The target is a DUF6593 domain-containing protein from Agaricomycetes incertae sedis.

Target sequence: MTTQKLTLTTTSLHNVVIANSSDVIYYEIVTPKWERCITRINKLDPNMREFDLIGELKNEDDKPVAVRIYGGEFRPVEEFLRVREGDADPHGRFKGKDGKEYVWRVKNRQLELVRENTPDGKPVAVFHKHKRYLFVLRMSRLPYIEIESDVLDMLDSLIISFLLMERRRRHGDK

Starting nanobody, numbered sequentially along the chain: DVQLQASGGGSVQAGGSLRLSCVASQNMDNFDLDGWYRQVPGSQRERVALIIMKKKLYAGSVEGRFTISRDNAKNSIYLQMNNLKPEDSAVYYCRALGDDTYWGQGTQVTVSS

Backbone model:
Amino acid sequence: MTTQKLTLTTTSLHNVVIANSSDVIYYEIVTPKWERCITRINKLDPNMREFDLIGELKNEDDKPVAVRIYGGEFRPVEEFLRVREGDADPHGRFKGKDGKEYVWRVKNRQLELVRENTPDGKPVAVFHKHKRYLFVLRMSRLPYIEIESDVLDMLDSLIISFLLMERRRRHGDK
Amino acid sequence: DVQLQASGGGSVQAGGSLRLSCVASQNMDNFDLDGWYRQVPGSQRERVALIIMKKKLYAGSVEGRFTISRDNAKNSIYLQMNNLKPEDSAVYYCRALGDDTYWGQGTQVTVSS
């Protein structure tokens, strides 16, 4: 079972490309200054060499409040990325394309995605934040997500839920 | 604020070549000068070529004819356009991503038959 590494080209979650270095997996996230209320998430179709709009976030004061996937209706973020009542730690769950529940949680100060029915198993995705090495001059590591190959068929939902979850963490909400 | 200065456009006969340049006004810390787009009046701006990390990505209509390159020391990206066709006529824009989406002012390319 192999892991795909998707690197974020900036530390911004509003204007960034998420891509791997070995295959053509590219997501473009843009939030133009003249239209800050909408973040657009585009995915490269490697066969057509075209970007498809796969998701949109509606923002209020730079906070996503609604999401639209594949051109459907805008729905509250809480309907897509659900929070269990009474849980103190940041978390969010969504249903994958396979009908199974997946949970973003914080473990060892890192966001990781697990299957709800096997929460003690190997995480299916792990986010590694930007790291600056304070004692080594000008060394840093761009953020990246490691993703297990067996969930790549739901990568769109994984990326959208990641953006929502990490934005939630940075705001200190929930 | 980042300013992108695009240049190198002009008029050329079909089959000719042009080289576009784009210079960022500031160092490329925490922003990514990553691509060329083009637009004809009345149409949406379309992607022409991107550099994403170490990979180069081209629109199908220009693959094999155009080459994107980057010189980080000069805060610049380039688009070498060979075997130009009339349908390549457009205003060409460079782009950078960072705390905002940044666009150059555009440079006109006109290819006559």

Every structure and every effect on binding described here comes from computation, not from experiment.

### Mutant 1: K54→D

The substitution K54→D, in the nanobody's CDR2, is computed to be favorable. Neither lysine nor aspartate keeps a steady contact with the target here, although binder D29, in CDR1, gains a salt bridge to target R132. The benefit of reversing the charge may therefore be indirect. This mutant becomes the incumbent, the design on which further substitutions are made.

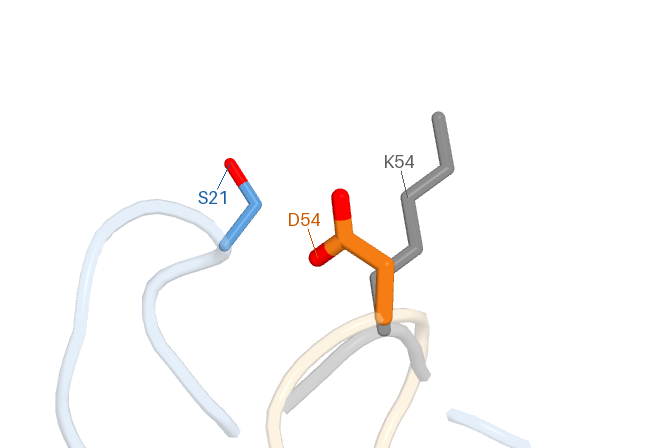
K54→D near target S21, with the old side chain in gray, the new one in orange and the target in blue. These views use one predicted model apiece and draw its polar contacts as dashes; only those that persist from model to model count as bonds in the text.

### Mutant 2: K56→I

Also in CDR2, K56→I is computed to be unfavorable. Position 56 has no lasting partner before or after, yet binder D29 loses its bridge to target R132, and binder I52 leaves target V17. Local contacts do not explain these losses. The incumbent keeps its lysine.

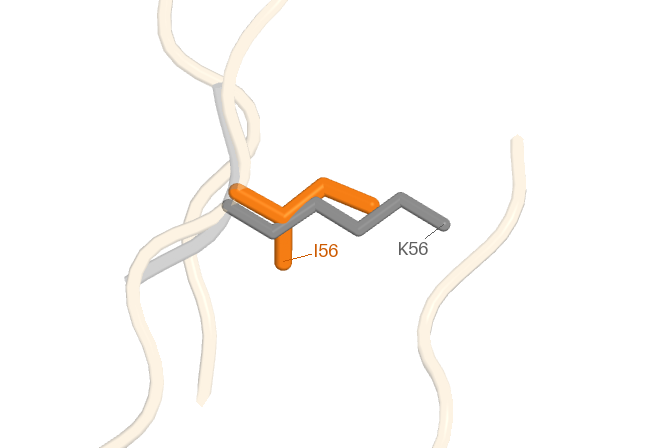
K56→I, with no target residue near enough to draw.

### Mutant 3: M53→A + R95→I + G98→S + D99→L

Combining M53→A + R95→I + G98→S + D99→L across CDR2 and CDR3 is computed to be strongly unfavorable, and the set is dropped. The mutant cannot be placed reliably on the target, so only the old contacts offer clues. Binder M53 rests against target T7 and A19, and binder R95 forms a salt bridge with target E28, whereas G98 and D99 only graze the surface. Losing the methionine and arginine is a plausible cause, but no substitution is tested alone.

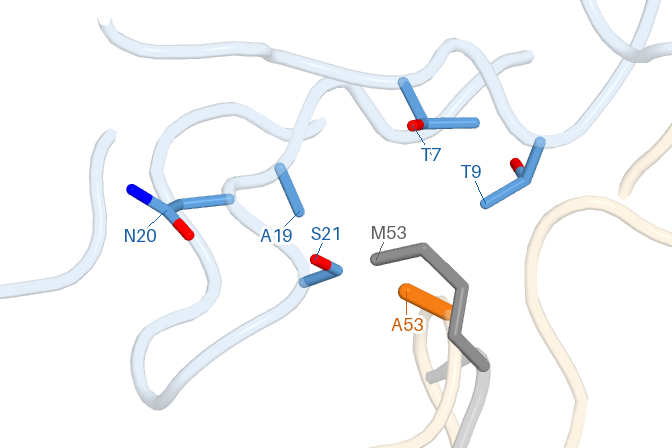
M53→A overlaid on the incumbent's pose, beside target T7, T9 and A19.

### Mutant 4: K55→L

K55→L, in CDR2, is computed to be favorable and joins the incumbent. The lysine merely brushes target S21, S22 and D23, while leucine settles against Y26 and L44 on the target's strands. That aromatic and aliphatic patch probably suits a nonpolar side chain better than a charged one. The binder's neighboring residues engage too: D54 now hydrogen-bonds to target S21, and the K56 backbone to target R49.

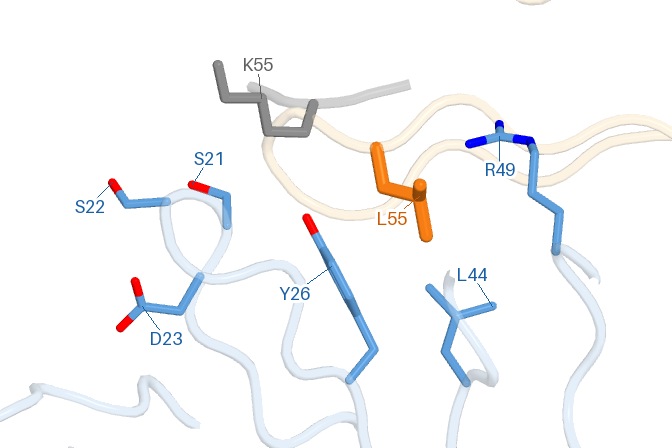
K55→L among target S21, S22, D23, Y26, L44 and R49.

### Mutant 5: T101→E

In CDR3, T101→E is computed to be about neutral. Threonine's hydrogen bond to target N15 gives way to contact with target V30, presumably through glutamate's methylene groups, and binder L55 slips off target L44. The gain and losses appear to cancel, and the incumbent stands.

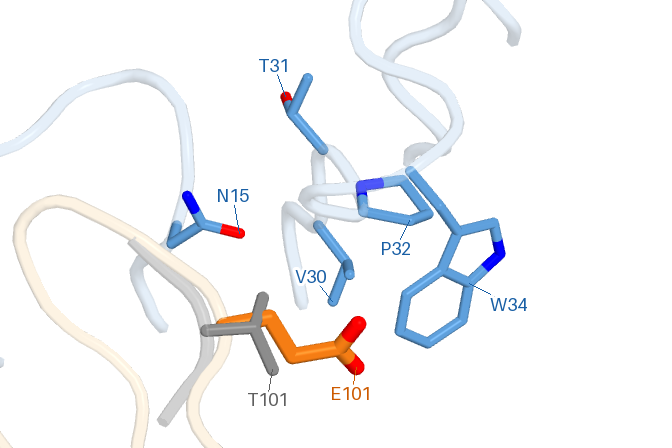
T101→E beside target N15, V30, T31 and P32.

### Mutant 6: L57→R

The CDR2 substitution L57→R is computed to be highly unfavorable. Leucine lies against target L44, R49 and F51, whereas arginine abandons them for target V24. A positive charge is probably ill suited to a hydrophobic site bordered by another arginine. Binder D54 and L55 also lose target S21 and Y26, respectively, and new contacts from binder R47 and L50 do not compensate. L57 stays.

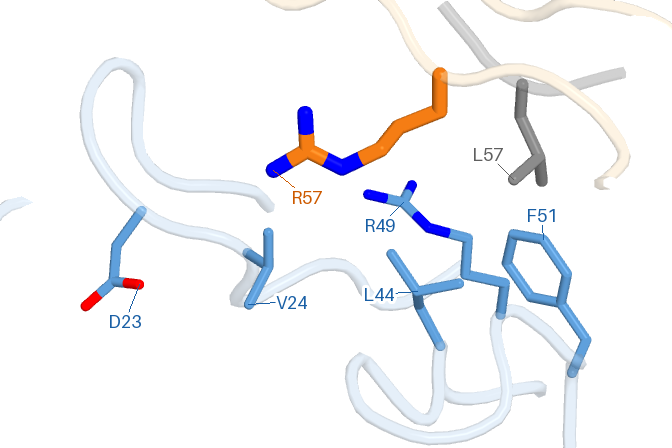
L57→R with target V24, L44, R49 and F51.

### Mutant 7: T101→V

Back in CDR3, T101→V is computed to be favorable. Like glutamate, valine gives up the hydrogen bond to target N15 and meets target V30, but it also reaches target P32. Valine is close to threonine in shape, with a methyl replacing the hydroxyl, so the gain likely reflects a better match to these nonpolar neighbors. V101 is carried forward.

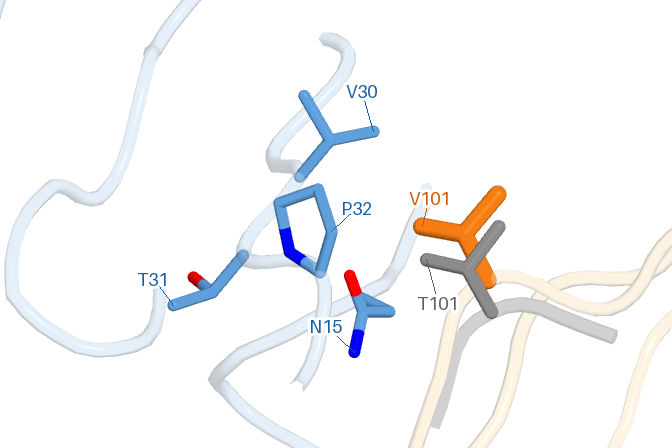
T101→V next to target N15, V30, T31 and P32.

### Mutant 8: N30→H + F31→T + L55→S + D100→Y

Spanning all three CDRs, N30→H + F31→T + L55→S + D100→Y is computed to be unfavorable. Histidine preserves the hydrogen bond to target T11, and position 31 still only skims target T10. Serine trades leucine's contact with target Y26 for a hydrogen bond to the backbone of target S21, while tyrosine stays against target K33 but loses aspartate's bond to its backbone.

The hydrogen bonds from binder D54 and K56 also disappear. Undoing the arrangement around L55 may contribute, though the effects cannot be separated. The incumbent is unchanged.

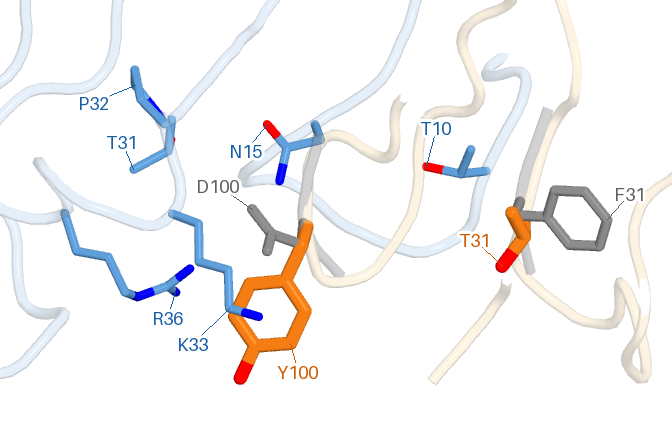
D100→Y + F31→T, shown with target T10, N15, P32 and K33.

### Mutant 9: L97→I

L97→I, in CDR3, is computed to be strongly unfavorable, so leucine remains. It touches target N15 and V16, while isoleucine retains only N15. The binder also loses the G98 backbone hydrogen bond to target N15, along with the contacts of D32 with target T9 and V101 with target P32. Isoleucine branches closer to the backbone, which may disturb how the loop sits. Even an exchange between isomers can be costly.

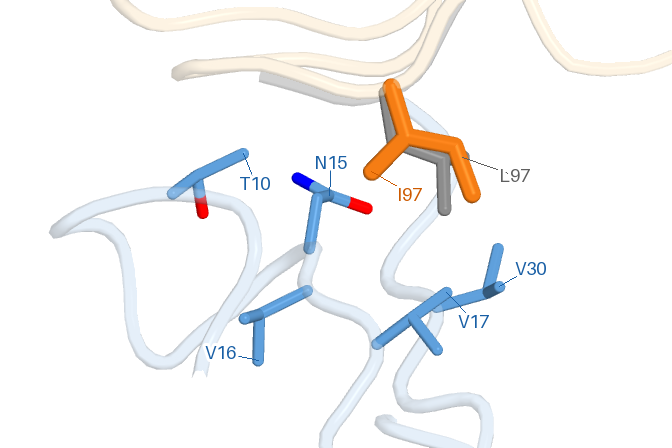
L97→I against target N15, V16, V17 and V30.

### Mutant 10: K56→I

Repeated on an incumbent that now carries L55 and V101, K56→I is computed to be roughly neutral and is not retained. The hydrogen bond to target R49 survives, as it uses the binder's backbone. Binder M53 gains target T9 and loses A19, while binder D54 loses its bond to target S21 and binder L57 leaves target L44. The contrast with mutant 2 suggests that a substitution's effect depends on the surrounding sequence.

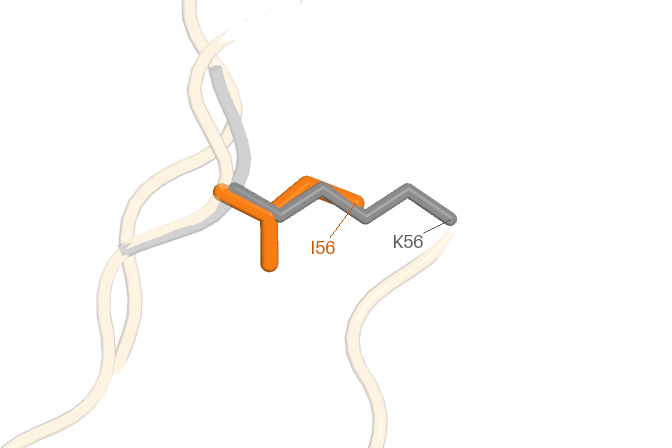
K56→I, with no target residue within drawing distance.

### Mutant 11: K56→Y

At the same position, K56→Y is computed to make little difference. The backbone bond to target R49 again persists, and binder M53 picks up target T9. With lysine, isoleucine and tyrosine faring alike in this background, the side chain seems to contribute little. The incumbent keeps K56.

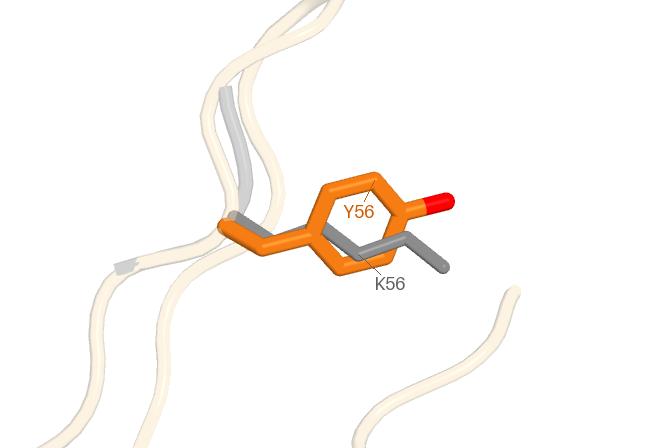
K56→Y, without any target residue close enough to show.

### Mutant 12: F31→L + D34→E + L55→F + L97→Y

The set F31→L + D34→E + L55→F + L97→Y is computed to be very unfavorable and is discarded. In CDR1, L31 finds no stable partner, and E34 brings its negative charge close to target E28. The new rings both find partners: F55 meets target V24, Y26 and L44, while Y97 leaves target V16, spreads over N15, V17, E28 and V30, and hydrogen-bonds to E28.

However, the backbone hydrogen bonds from binder K56 and G98 are lost, as is the contact of binder L57 with target F51. Charge repulsion and crowding could both be responsible.

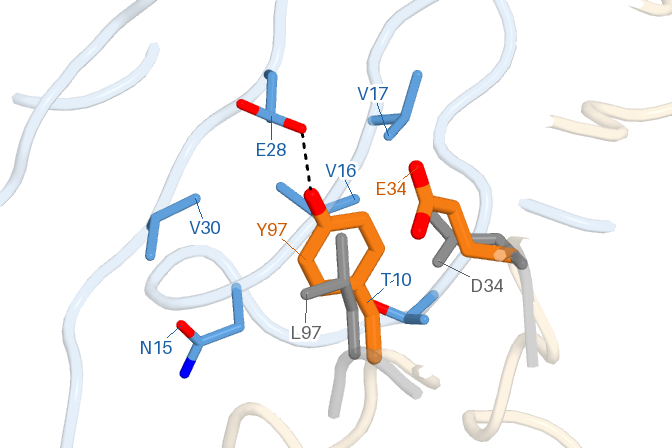
L97→Y + D34→E near target N15, V16, V17, E28 and V30.

### Mutant 13: D100→Q

The effect of D100→Q, in CDR3, is computed to be negligible. Aspartate lies against target K33 and hydrogen-bonds to its backbone. Glutamine also touches and hydrogen-bonds to K33, although binder V101 loses target P32. A negative charge thus appears dispensable here. The incumbent retains D100.

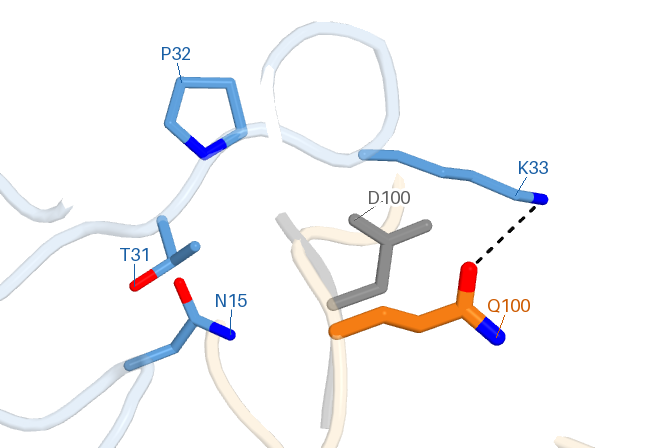
D100→Q beside target T31, P32 and K33.

### Mutant 14: I52→S

I52→S, in CDR2, is computed to be essentially neutral. The smaller serine keeps target Y26 but no longer reaches V17. Binder L50 and L57 gain contact with Y26, and binder D32 hydrogen-bonds to target T9. These adjustments may offset the loss of the binder's D54 and K56 hydrogen bonds and of L57's contact with target F51. I52 stays in the incumbent.

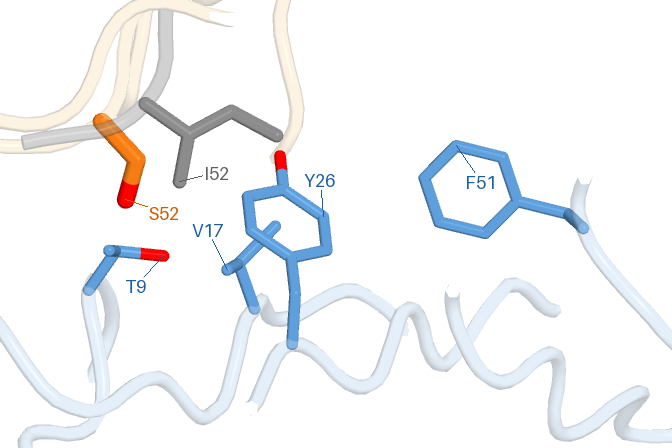
I52→S among target T9, V17, Y26 and F51.

### Mutant 15: D29→S + D34→P + R95→P + D100→N

Together, the CDR1 and CDR3 substitutions D29→S + D34→P + R95→P + D100→N are computed to be severely unfavorable. The salt bridges from binder D29 to target R132 and from binder R95 to target E28 vanish, and neither proline holds a contact. The nanobody shifts, with N100 meeting target Y133 and M139 instead of K33, and binder M53 leaving target T7 and A19. Lost charge pairing and proline's backbone constraints are both plausible causes. None of these changes is kept.

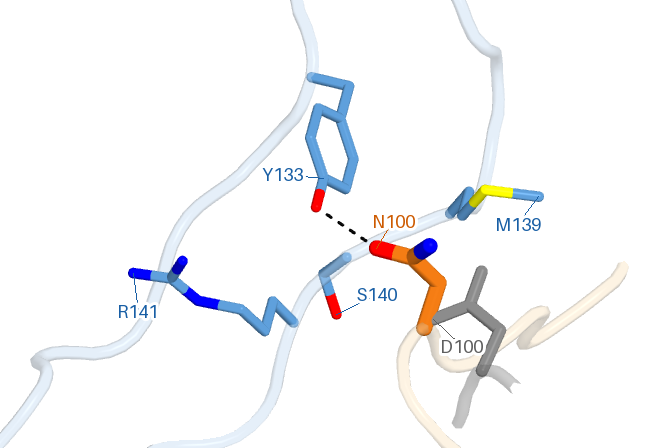
D100→N with the incumbent overlaid on the mutant's pose, near target Y133, M139, S140 and R141.

### Mutant 16: D32→A + D34→L + M53→L + V101→E

Across the three CDRs, D32→A + D34→L + M53→L + V101→E is computed to be favorable, giving a new incumbent. Alanine keeps aspartate's contact with target T9 and adds V17, while L53 meets target T9 and Y26 in place of methionine's T7 and A19. Binder L34 has no steady partner, and E101 keeps target V30 but loses P32.

The nanobody also repositions. Its D1 forms a salt bridge with target K33, its L33 meets target E28, and its R47 exchanges a bridge to E28 for a hydrogen bond to the backbone of target R49. Binder D29 and L50 let go of target R132 and F51, respectively. Removing CDR1 carboxylates near target V17 and E28 may ease the approach, but the credit belongs to the whole set.

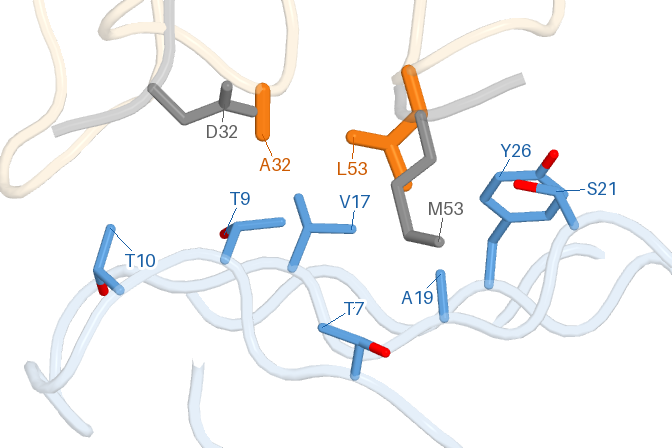
M53→L + D32→A with target T7, T9, V17, A19 and Y26.

### What the predictions favor

Mutant 16 is the best design overall and is predicted to bind far better than the starting nanobody. It carries D32→A + D34→L + M53→L + K54→D + K55→L + T101→E.

Final sequence: DVQLQASGGGSVQAGGSLRLSCVASQNMDNFALLGWYRQVPGSQRERVALIILDLKLYAGSVEGRFTISRDNAKNSIYLQMNNLKPEDSAVYYCRALGDDEYWGQGTQVTVSS

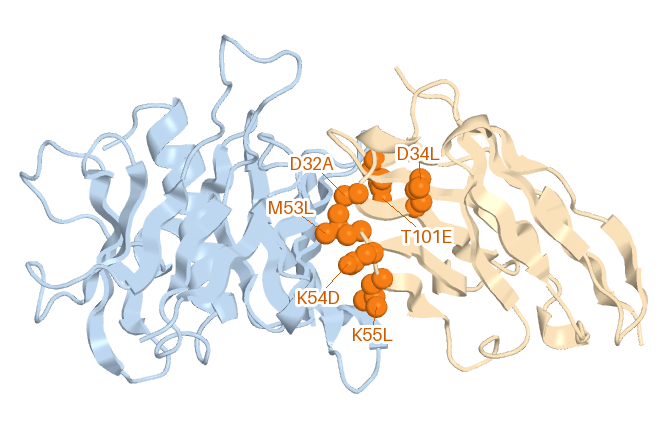
The final complex, with the target in pale blue, the nanobody in pale orange and side chains that differ from the start as orange spheres.

The predictions favor a largely nonpolar CDR2 surface against the target's strands, with binder L55 on Y26 and binder L57 on R49 and F51. The binder's I52 and L53 extend this surface, although serine is tolerated at 52. Alongside it, aspartate at 54 hydrogen-bonds to target S21, and position 56 contributes through its backbone.

In CDR3, the favored design keeps leucine at 97, beside target N15 and V30, and arginine at 95, paired with target E28, though that arginine is never tested alone. Position 100 accepts aspartate or glutamine against target K33. At 101, valine is the best single substitution tried, so glutamate's presence in the final design does not show that it is superior. Nonpolar residues at CDR1 positions 32 and 34 are supported only as part of a combination.

The predictions argue most directly against arginine at 57, isoleucine at 97 and lysine at 54 or 55. More tentatively, the combined mutants warn against removing R95, placing an acidic side chain near target E28, or introducing prolines at binder positions 34 and 95.